The target was the ethyl tert-butyl ether degradation protein EthD from Paraglaciecola, possibly a single domain of it: MENVKLVVLYPQPLDKAQFERDYVLHLDMFQQALSIPKTDELPYTVTKFVAVGDEIPKYYQMFSMFFSSMNALQKTLTSKEMQTVASDAVRISSGGAPSILIGIDG

The starting design was an 87-residue minibinder: GEEKAELAKEKGEAIFGLLESGEDFDLEEFYRENLKGLDPQEVFSSFIFAFSIAIPYYEKNDEEKAEKLREGYEKVIKFFFNLIKNQ

The two are predicted to dock like this:
């Protein structure tokens, strides 16, 4: 079983409170688009980055989601539902375009 | 560095621009001629962003074009996934 990850990195938003409100709705949209079961075990995590000393981190937030294969991720990224989610991610990312990364866990 | 990242962004936007123009183009040839030395994931990310900004306009105003753009988007995504799989 491959551990393929979709990672989305959000730069620091212009307004953190607004981003947080938007992201609640964004995650709802994402969960509906992928028909994610309402269980204890979610296939994704959301991480906020902490400052080290006085430095403001380059990224504010990381979304990371597990997929069973590279083909599964490819099919998801090409679905119409996920295209709508991607448009929303760009819209809410007021500090600049998110970065999309694809990785394989070692 | 920063210059390569900026170029990768420009190239991802250029791929979307080719789709948007409706012109036929050979994506593998474009890659060989334009993308050597660039990180494919940075080009890929920029392409997705360019598409995601533009597609809502077409979905509202020109559904036939939107459908053609979605078809092209799928082909570009498949191309980049094949590159990633071969690394």
């Amino acid at each position: 079983m491959e551990n393929v990850k979709l990672v989305v990195l959000y730069p620091q938003p212009l307004d953190k409170a607004q981003f947080e409100r938007d992201y609640v709705l964004h995650l709802d949209m994402f969960q509906q688009a992928l028909s994610i079961p309402k269980t204890d075990e979610l296939p994704y995590t959301v991480t906020k980055f902490v400052a080290v000393g006085d430095e403001i981190p380059k990224y504010y937030q990381m979304f990371s989601m597990f997929f069973s294969s590279m083909n599964a991720l490819q099919k998801t990224l090409t679905s119409k539902e996920m295209q709508t989610v991607a448009s929303d991610a760009v819209r809410i990312s007021s500090g600049g375009a998110p970065s999309i990364l694809i990785g394989i866990d070692g | 560095g920063e210059e390569k990242a900026e170029l990768a962004k420009e190239k991802g936007e250029a791929i979307f621009g080719l789709l948007e123009s409706g012109e036929d183009f050979d994506l593998e040839e474009f890659y060989r001629e334009n993308l050597k030395g660039l990180d494919p994931q940075e080009v890929f990310s920029s392409f997705i962003f360019a598409f995601s900004i533009a597609i809502p306009y077409y979905e509202k105003n020109d559904e036939e074009k939107a459908e053609k753009l979605r078809e092209g988007y799928e082909k570009v995504i498949k191309f980049f996934f094949n590159l990633i799989k071969n690394q």

The site on the target combined a helical stretch, from M70 to V90, with a loop at A97 and P98 and a strand from S99 to I102. The binder's third helix lay against the strand and reached target Q83, A86, S87 and V90. Its fourth helix covered target M70 to T78 and also touched I102. All structures and binding effects described here come from computation, not measurement.

## Mutant 1: E74D

E74D left the modelled interface essentially unchanged. Binder E74, on the fourth helix, packed against target T78, and the shorter aspartate did the same while keeping the negative charge.

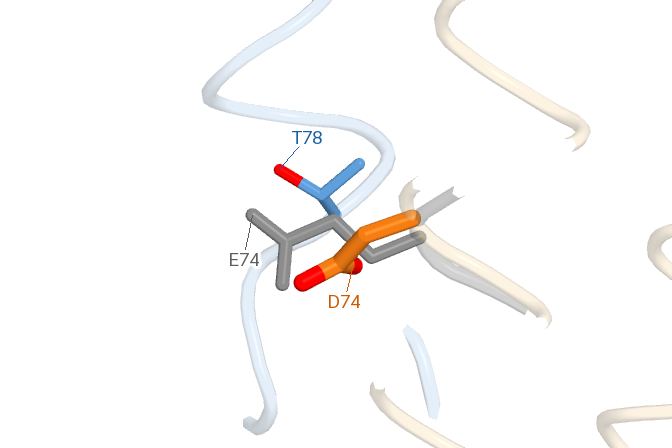
E74D beside target T78, with the old side chain in gray, the new one in orange and target residues in blue, as in all the close-ups. Throughout, dashed lines are the polar contacts of just the one model drawn; some don't hold up in repeat predictions, and the text doesn't count them.

## Mutant 2: E74F

With E74F, the modelled interaction held steady. The aromatic ring rested on target T78 as the glutamate had, and binder K85 gained a hydrogen bond to target Q74. Position 74 apparently needed neither a charge nor a particular size, and it stayed glutamate.

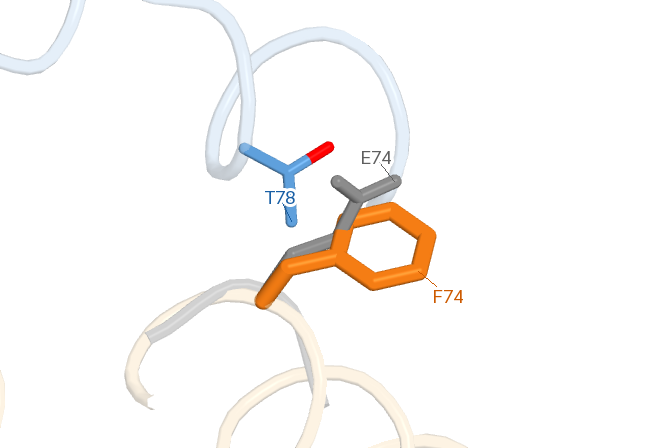
E74F with target T78.

## Mutant 3: L83A

L83A made the modelled interaction weaker. Neither residue at this fourth-helix position touched the target consistently, but binder K85 lost its packing on target M70 and its hydrogen bond to N71. The leucine may have helped hold the end of the helix in place, so the effect was probably indirect.

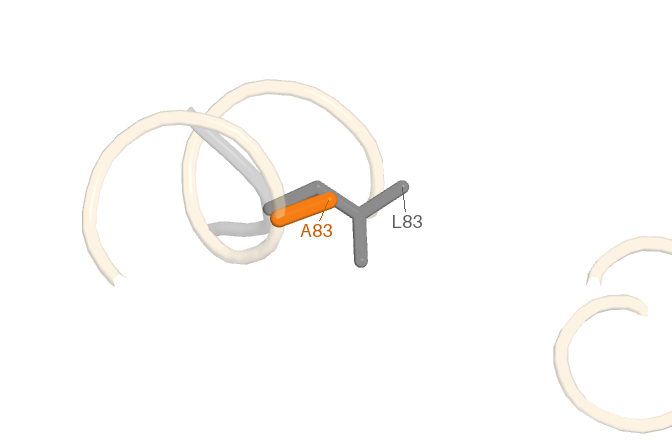
L83A, with no target residue near enough to be drawn.

## Mutant 4: Q41M and S52E

The modelled interface deteriorated sharply with Q41M and S52E, both on the third helix. Binder Q41 had hydrogen-bonded to the backbone of target I102, while S52 sat against A86 and made a backbone hydrogen bond to S87.

The mutant could not be placed reliably on the target. Methionine lacks glutamine's hydrogen-bonding amide, and glutamate brings bulk and charge to a close approach between helices, so either could have been responsible.

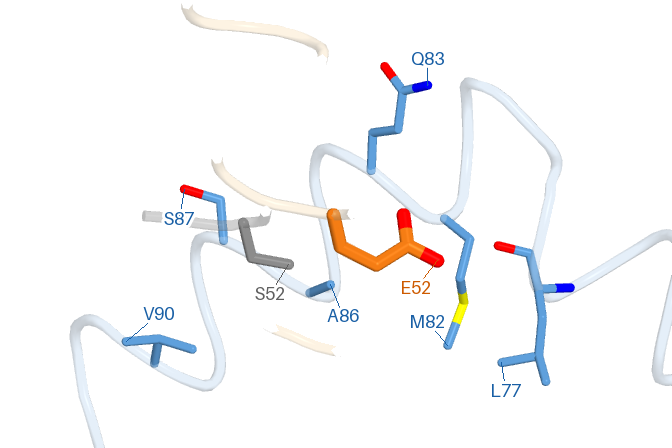
S52E with target L77, M82, Q83, A86, S87 and V90.

## Mutant 5: I84F

I84F improved the modelled interface. Near the end of the binder's fourth helix, both isoleucine and phenylalanine packed on target I102, and the larger ring plausibly covered this hydrophobic spot more fully. Binder K85 also gained a hydrogen bond to target Q74, though that bond had appeared with E74F to no benefit. This became the best design so far.

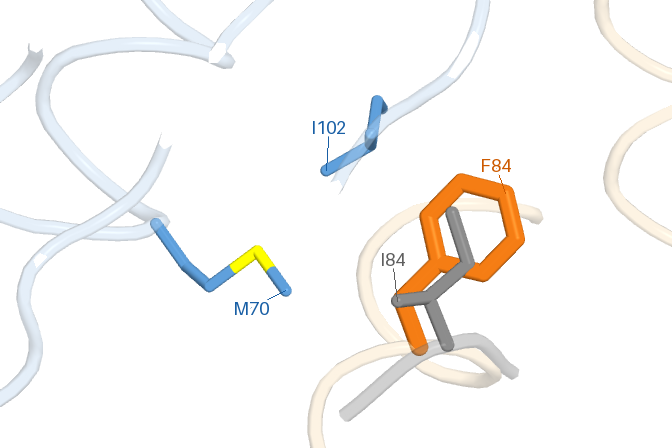
I84F with target M70 and I102.

## Mutant 6: P40I and F49N

Adding P40I and F49N made the modelled interaction stronger. On the third helix, binder F49 had packed against target V90, A97, P98 and I100. Asparagine kept only the packing on A97 but hydrogen-bonded to the backbone of P98, a good use for a small amide beside an exposed loop.

Neither residue at binder position 40 made a steady contact, although neighbouring Q41 now packed on target L101. Replacing the proline may have adjusted the start of the helix. The two contributions could not be separated, and both substitutions joined I84F in the best design so far.

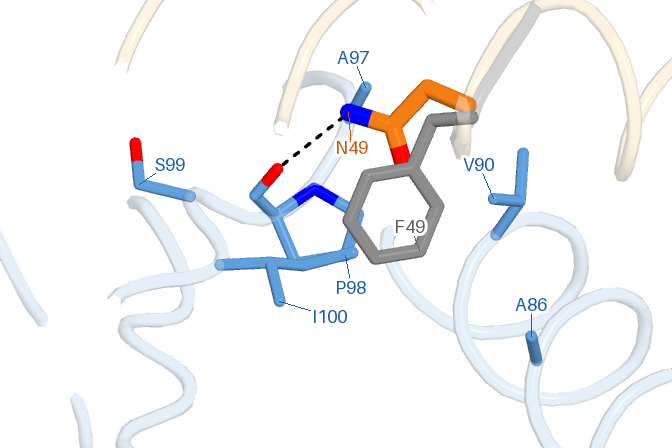
F49N with target A86, V90, A97, P98, S99 and I100.

## Mutant 7: R70Q and F84I

R70Q with F84I weakened the modelled interaction. Binder R70, on the fourth helix, had packed on target Q83 while sitting near the positive charge of K80. Glutamine removed that likely repulsion and hydrogen-bonded to Q83 and the backbone of T78, though binder Y73 lost its packing on Q83.

Binder F84 had been touching both M70 and I102 of the target, whereas isoleucine reached only M70. Since this reversed a substitution that had helped on its own, it was the likelier cause.

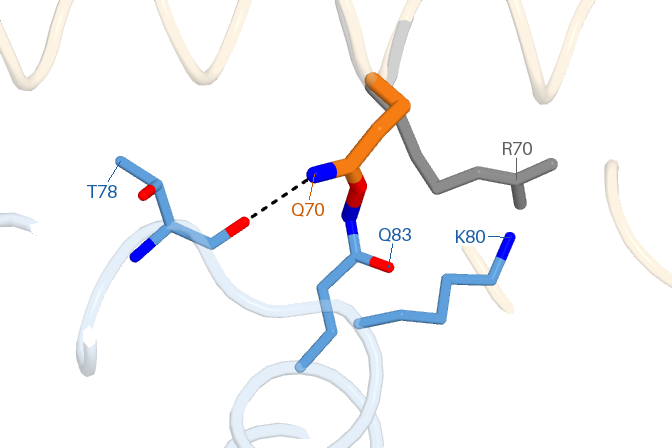
R70Q with target T78, K80 and Q83.

## Mutant 8: K78Q and F81Y

K78Q and F81Y together caused a large deterioration in the modelled interface. Binder F81, on the fourth helix, had nestled among target M70, L73, Q74, L77 and I102. Tyrosine kept M70 and Q74 and hydrogen-bonded to N71, but lost both leucines and the isoleucine. Binder K85 also let go of M70 and N71.

At binder position 78, packing on target Q74 gave way to a hydrogen bond. The pair was not tested separately, but a hydroxyl that suited the hydrophobic pocket poorly would explain the loss.

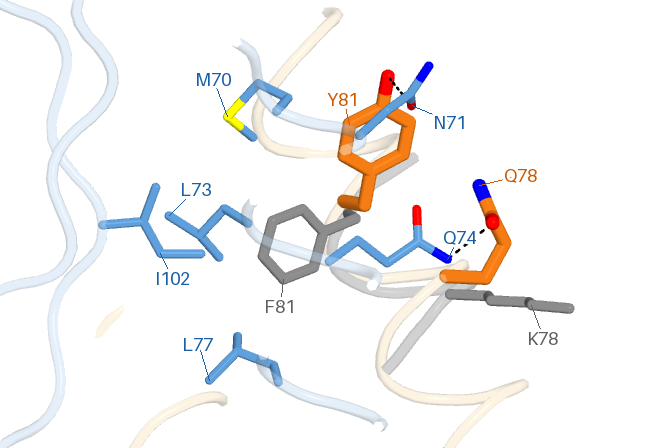
F81Y and K78Q with target M70, N71, L73, Q74, L77 and I102.

## Mutant 9: F44G and S52L

The modelled interaction became much weaker with F44G and S52L. On the third helix, glycine gave up F44's packing on target I102, and it also tends to destabilize helices. Leucine kept S52's contacts and added packing on target S87 and V90.

Binder I55 and E59 picked up target Q83, while Q41, Y73 and K85 lost their packing on L101, Q83 and M70, respectively. This pattern suggested that the binder had shifted, through the gap at 44, the bulk at 52, or both.

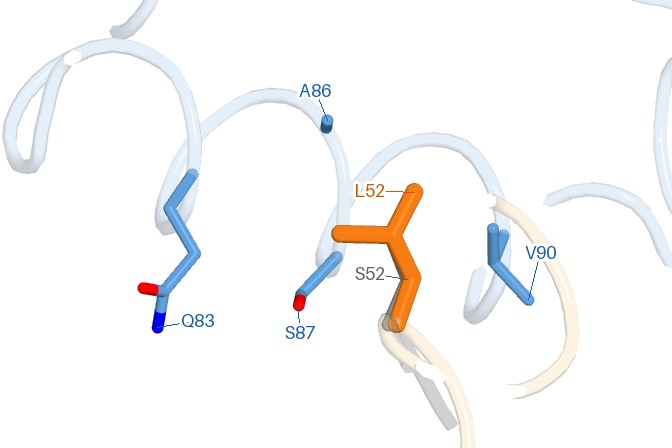
S52L with target Q83, A86, S87 and V90.

## Mutant 10: I77V

I77V made no real difference to the modelled interface. Valine, one carbon smaller, still packed on target T78 from the fourth helix, which seemed to be enough. Binder Q41 lost its contact with target L101 at no evident cost.

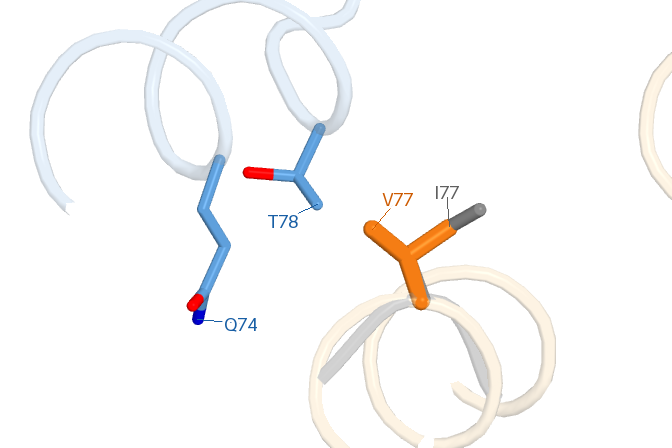
I77V with target Q74 and T78.

## Mutant 11: S52A

The modelled interaction was about as strong with S52A as without it. Alanine kept the packing on target A86 and the backbone hydrogen bond to S87, so the serine hydroxyl appeared dispensable.

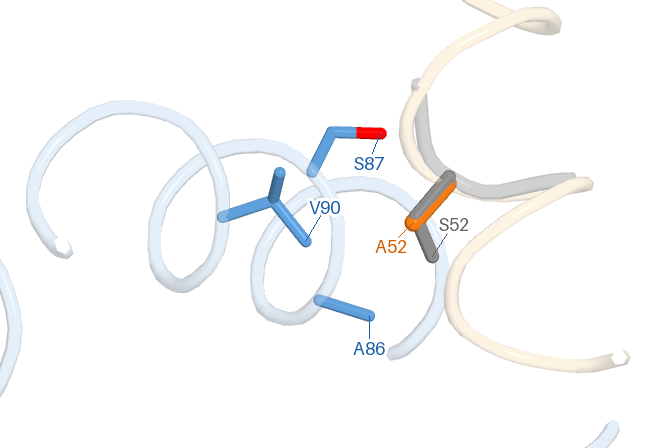
S52A with target A86, S87 and V90.

## Mutant 12: F44Y and R70V

With F44Y and R70V, the modelled interface deteriorated. Tyrosine kept the packing on target I102 and added I100. Valine removed the charge near target K80 but only grazed Q83, and binder Y73 gained a contact with T78.

The contacts did not explain the loss. A hydroxyl beside two isoleucines could have been costly, as could valine's modest liking for helices.

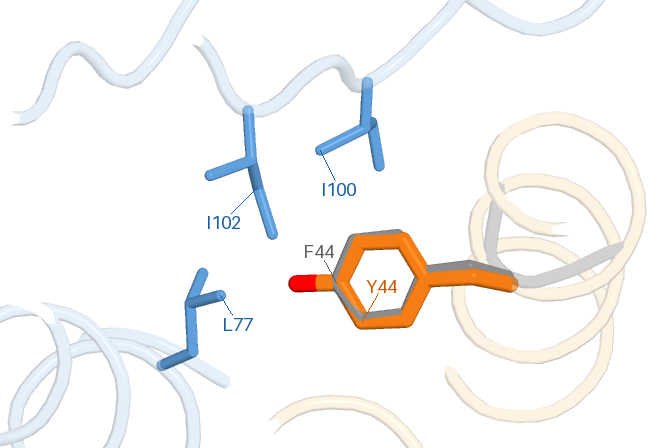
F44Y with target L77, I100 and I102.

## Mutant 13: S52A and R70Q

Combining S52A with R70Q left the modelled interaction where it was. Alanine again preserved the serine's contacts, and glutamine traded arginine's packing on target Q83 for a hydrogen bond to the backbone of T78. Removing the charge near target K80 brought no net gain. Tolerance of R70Q here also pointed to F84I as the trouble in mutant 7.

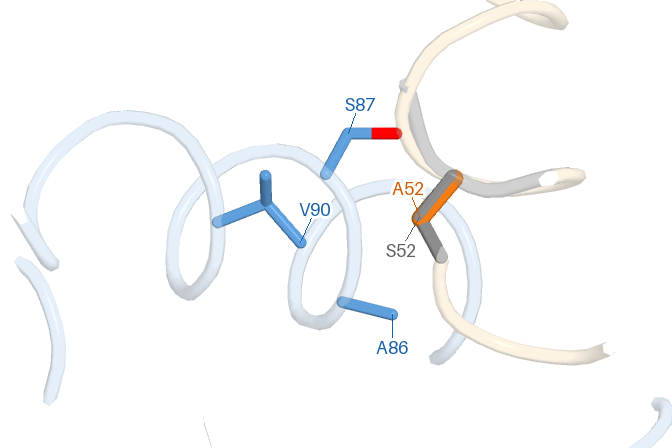
S52A with target A86, S87 and V90.

## Mutant 14: E59V and F81D

E59V and F81D made the modelled interaction far weaker, with no dependable binding position. Binder E59, on the third helix, had only brushed target K80, whereas F81 had filled the pocket lined by target M70, L73, L77 and I102. Aspartate would leave much of that pocket empty and bury a charge. That was the likelier explanation, though E59V was never tested alone.

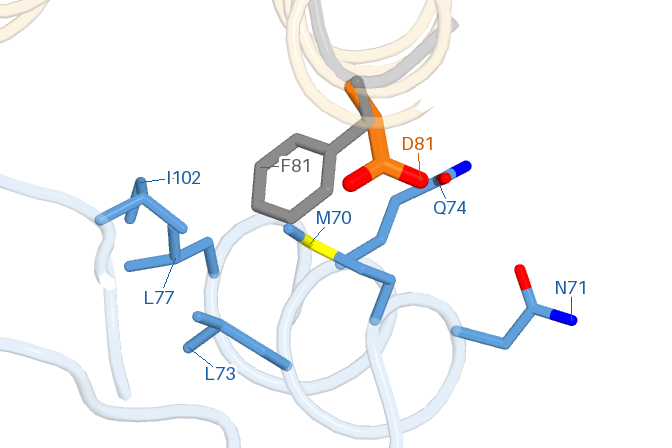
F81D, laid onto the earlier design's pose, with target M70, N71, L73, Q74, L77 and I102.

## Mutant 15: F44L

F44L had little effect on the modelled interface. Leucine made only slight contact with target I102, where the ring had packed, and binder Q41 lost its packing on L101. An aromatic side chain was apparently unnecessary at 44 if a sizeable hydrophobic one remained.

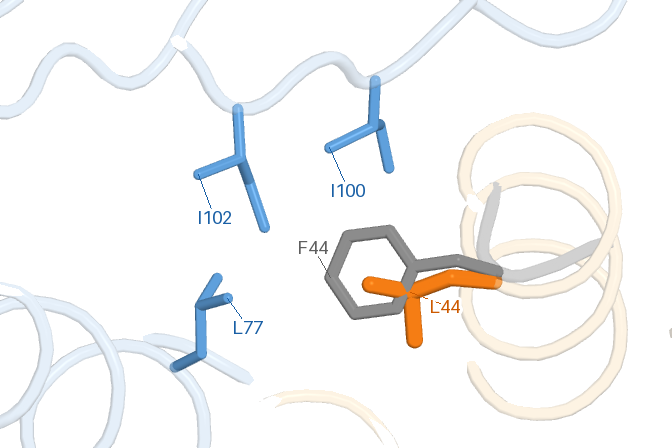
F44L with target L77, I100 and I102.

## Mutant 16: R70L

The modelled interaction neither gained nor lost with R70L. Leucine removed the charge near target K80 and kept just a light touch on Q83. Valine had done much the same in mutant 12, so those contact changes were unlikely to explain that result.

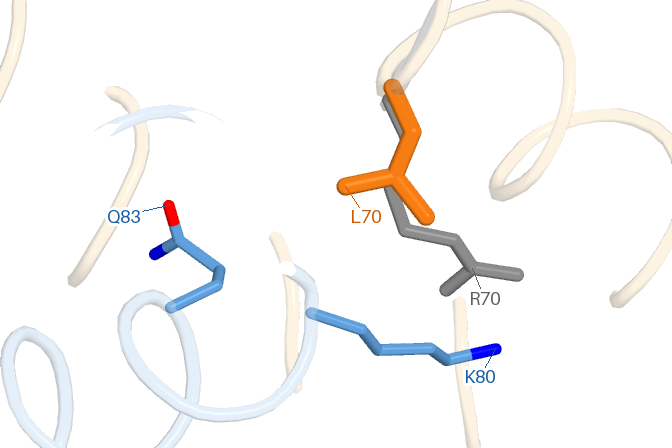
R70L with target K80 and Q83.

## Mutant 17: I53A and K85E

After I53A and K85E, the modelled interface was much as before. On the third helix, alanine hardly reached target V90, which isoleucine had packed against. On the fourth, glutamate kept lysine's packing on target M70 but lost the hydrogen bonds to N71 and Q74. Those bonds, near the binder's end, seemed to contribute little.

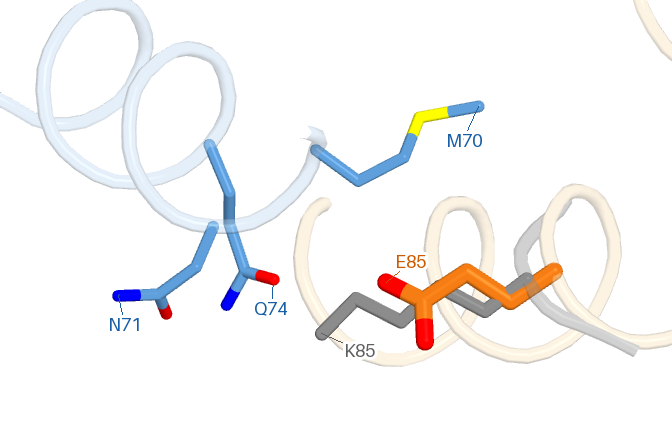
K85E with target M70, N71 and Q74.

## Mutant 18: I48W

I48W left the strength of the modelled interaction about the same. Binder I48, on the third helix, had touched only target I100, while tryptophan also reached A86, V90 and P98. Binder F44 and P56 gained packing on target I100 and S87, respectively, and N49 lost A97. There was evidently room for a large ring, but more contact did not mean a better design.

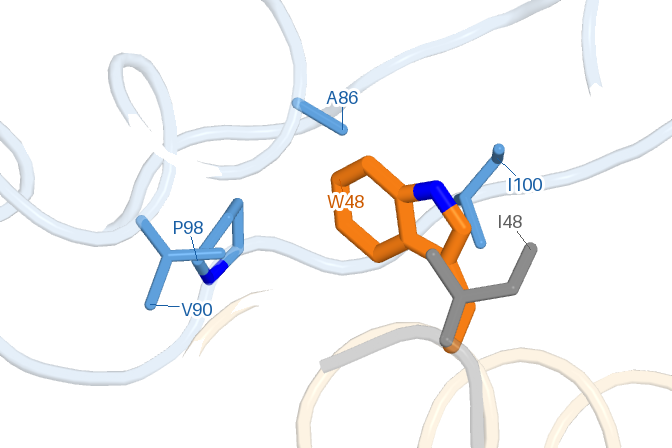
I48W with target A86, V90, P98 and I100.

## Mutant 19: I55L and K78R

I55L and K78R produced no appreciable change in the modelled interface. On the third helix, leucine skimmed target Q83 and S87, where isoleucine had skimmed only S87. Arginine touched target Q74 more lightly than lysine had. Binder P56 gained packing on target S87, and Q41 lost L101. Both substitutions preserved the side chain's character, which may explain the tolerance.

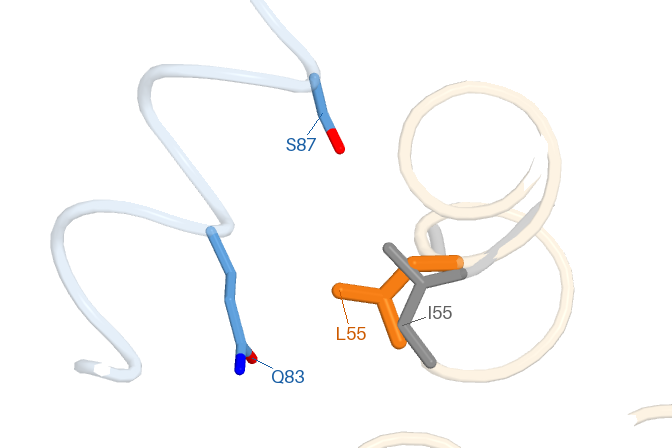
I55L with target Q83 and S87.

## What this target wants

The best design overall was mutant 6, carrying P40I, F49N and I84F, and its modelled interface was much improved over the start: GEEKAELAKEKGEAIFGLLESGEDFDLEEFYRENLKGLDIQEVFSSFINAFSIAIPYYEKNDEEKAEKLREGYEKVIKFFFNLFKNQ

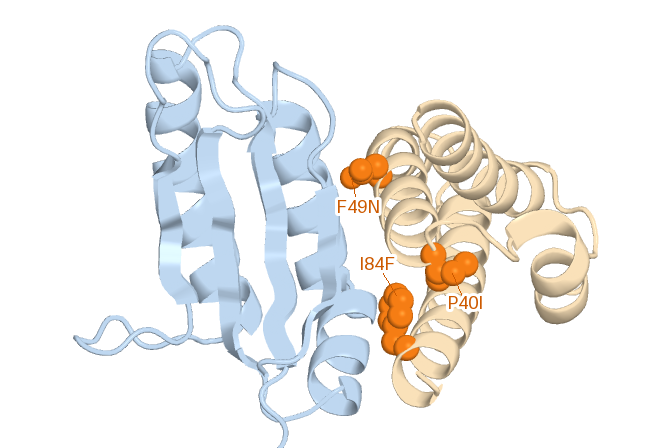
The final complex, with the target in pale blue, the binder in pale orange and side chains that differ from the start as orange spheres.

The predictions favored hydrophobic coverage of the target patch around M70, L73, L77 and I102. That meant phenylalanine at binder positions 81 and 84, phenylalanine or leucine at 44, and a supporting leucine at 83. Along the target's strand and loop, the best design offered polar side chains to the backbone: Q41 to I102, S45 to I100 and N49 to P98. None of those bonds was tested in isolation, and N49 arrived together with I40. Opposite target A86, a small serine or alanine suited binder position 52.

Binder positions 48, 53, 55, 70, 74, 77, 78 and 85 accepted at least some substitutions without predicted gain. The changes to avoid, judging from paired substitutions, were polar or charged groups at 81, glycine and possibly tyrosine at 44, long side chains at 52, and perhaps loss of the amide at 41.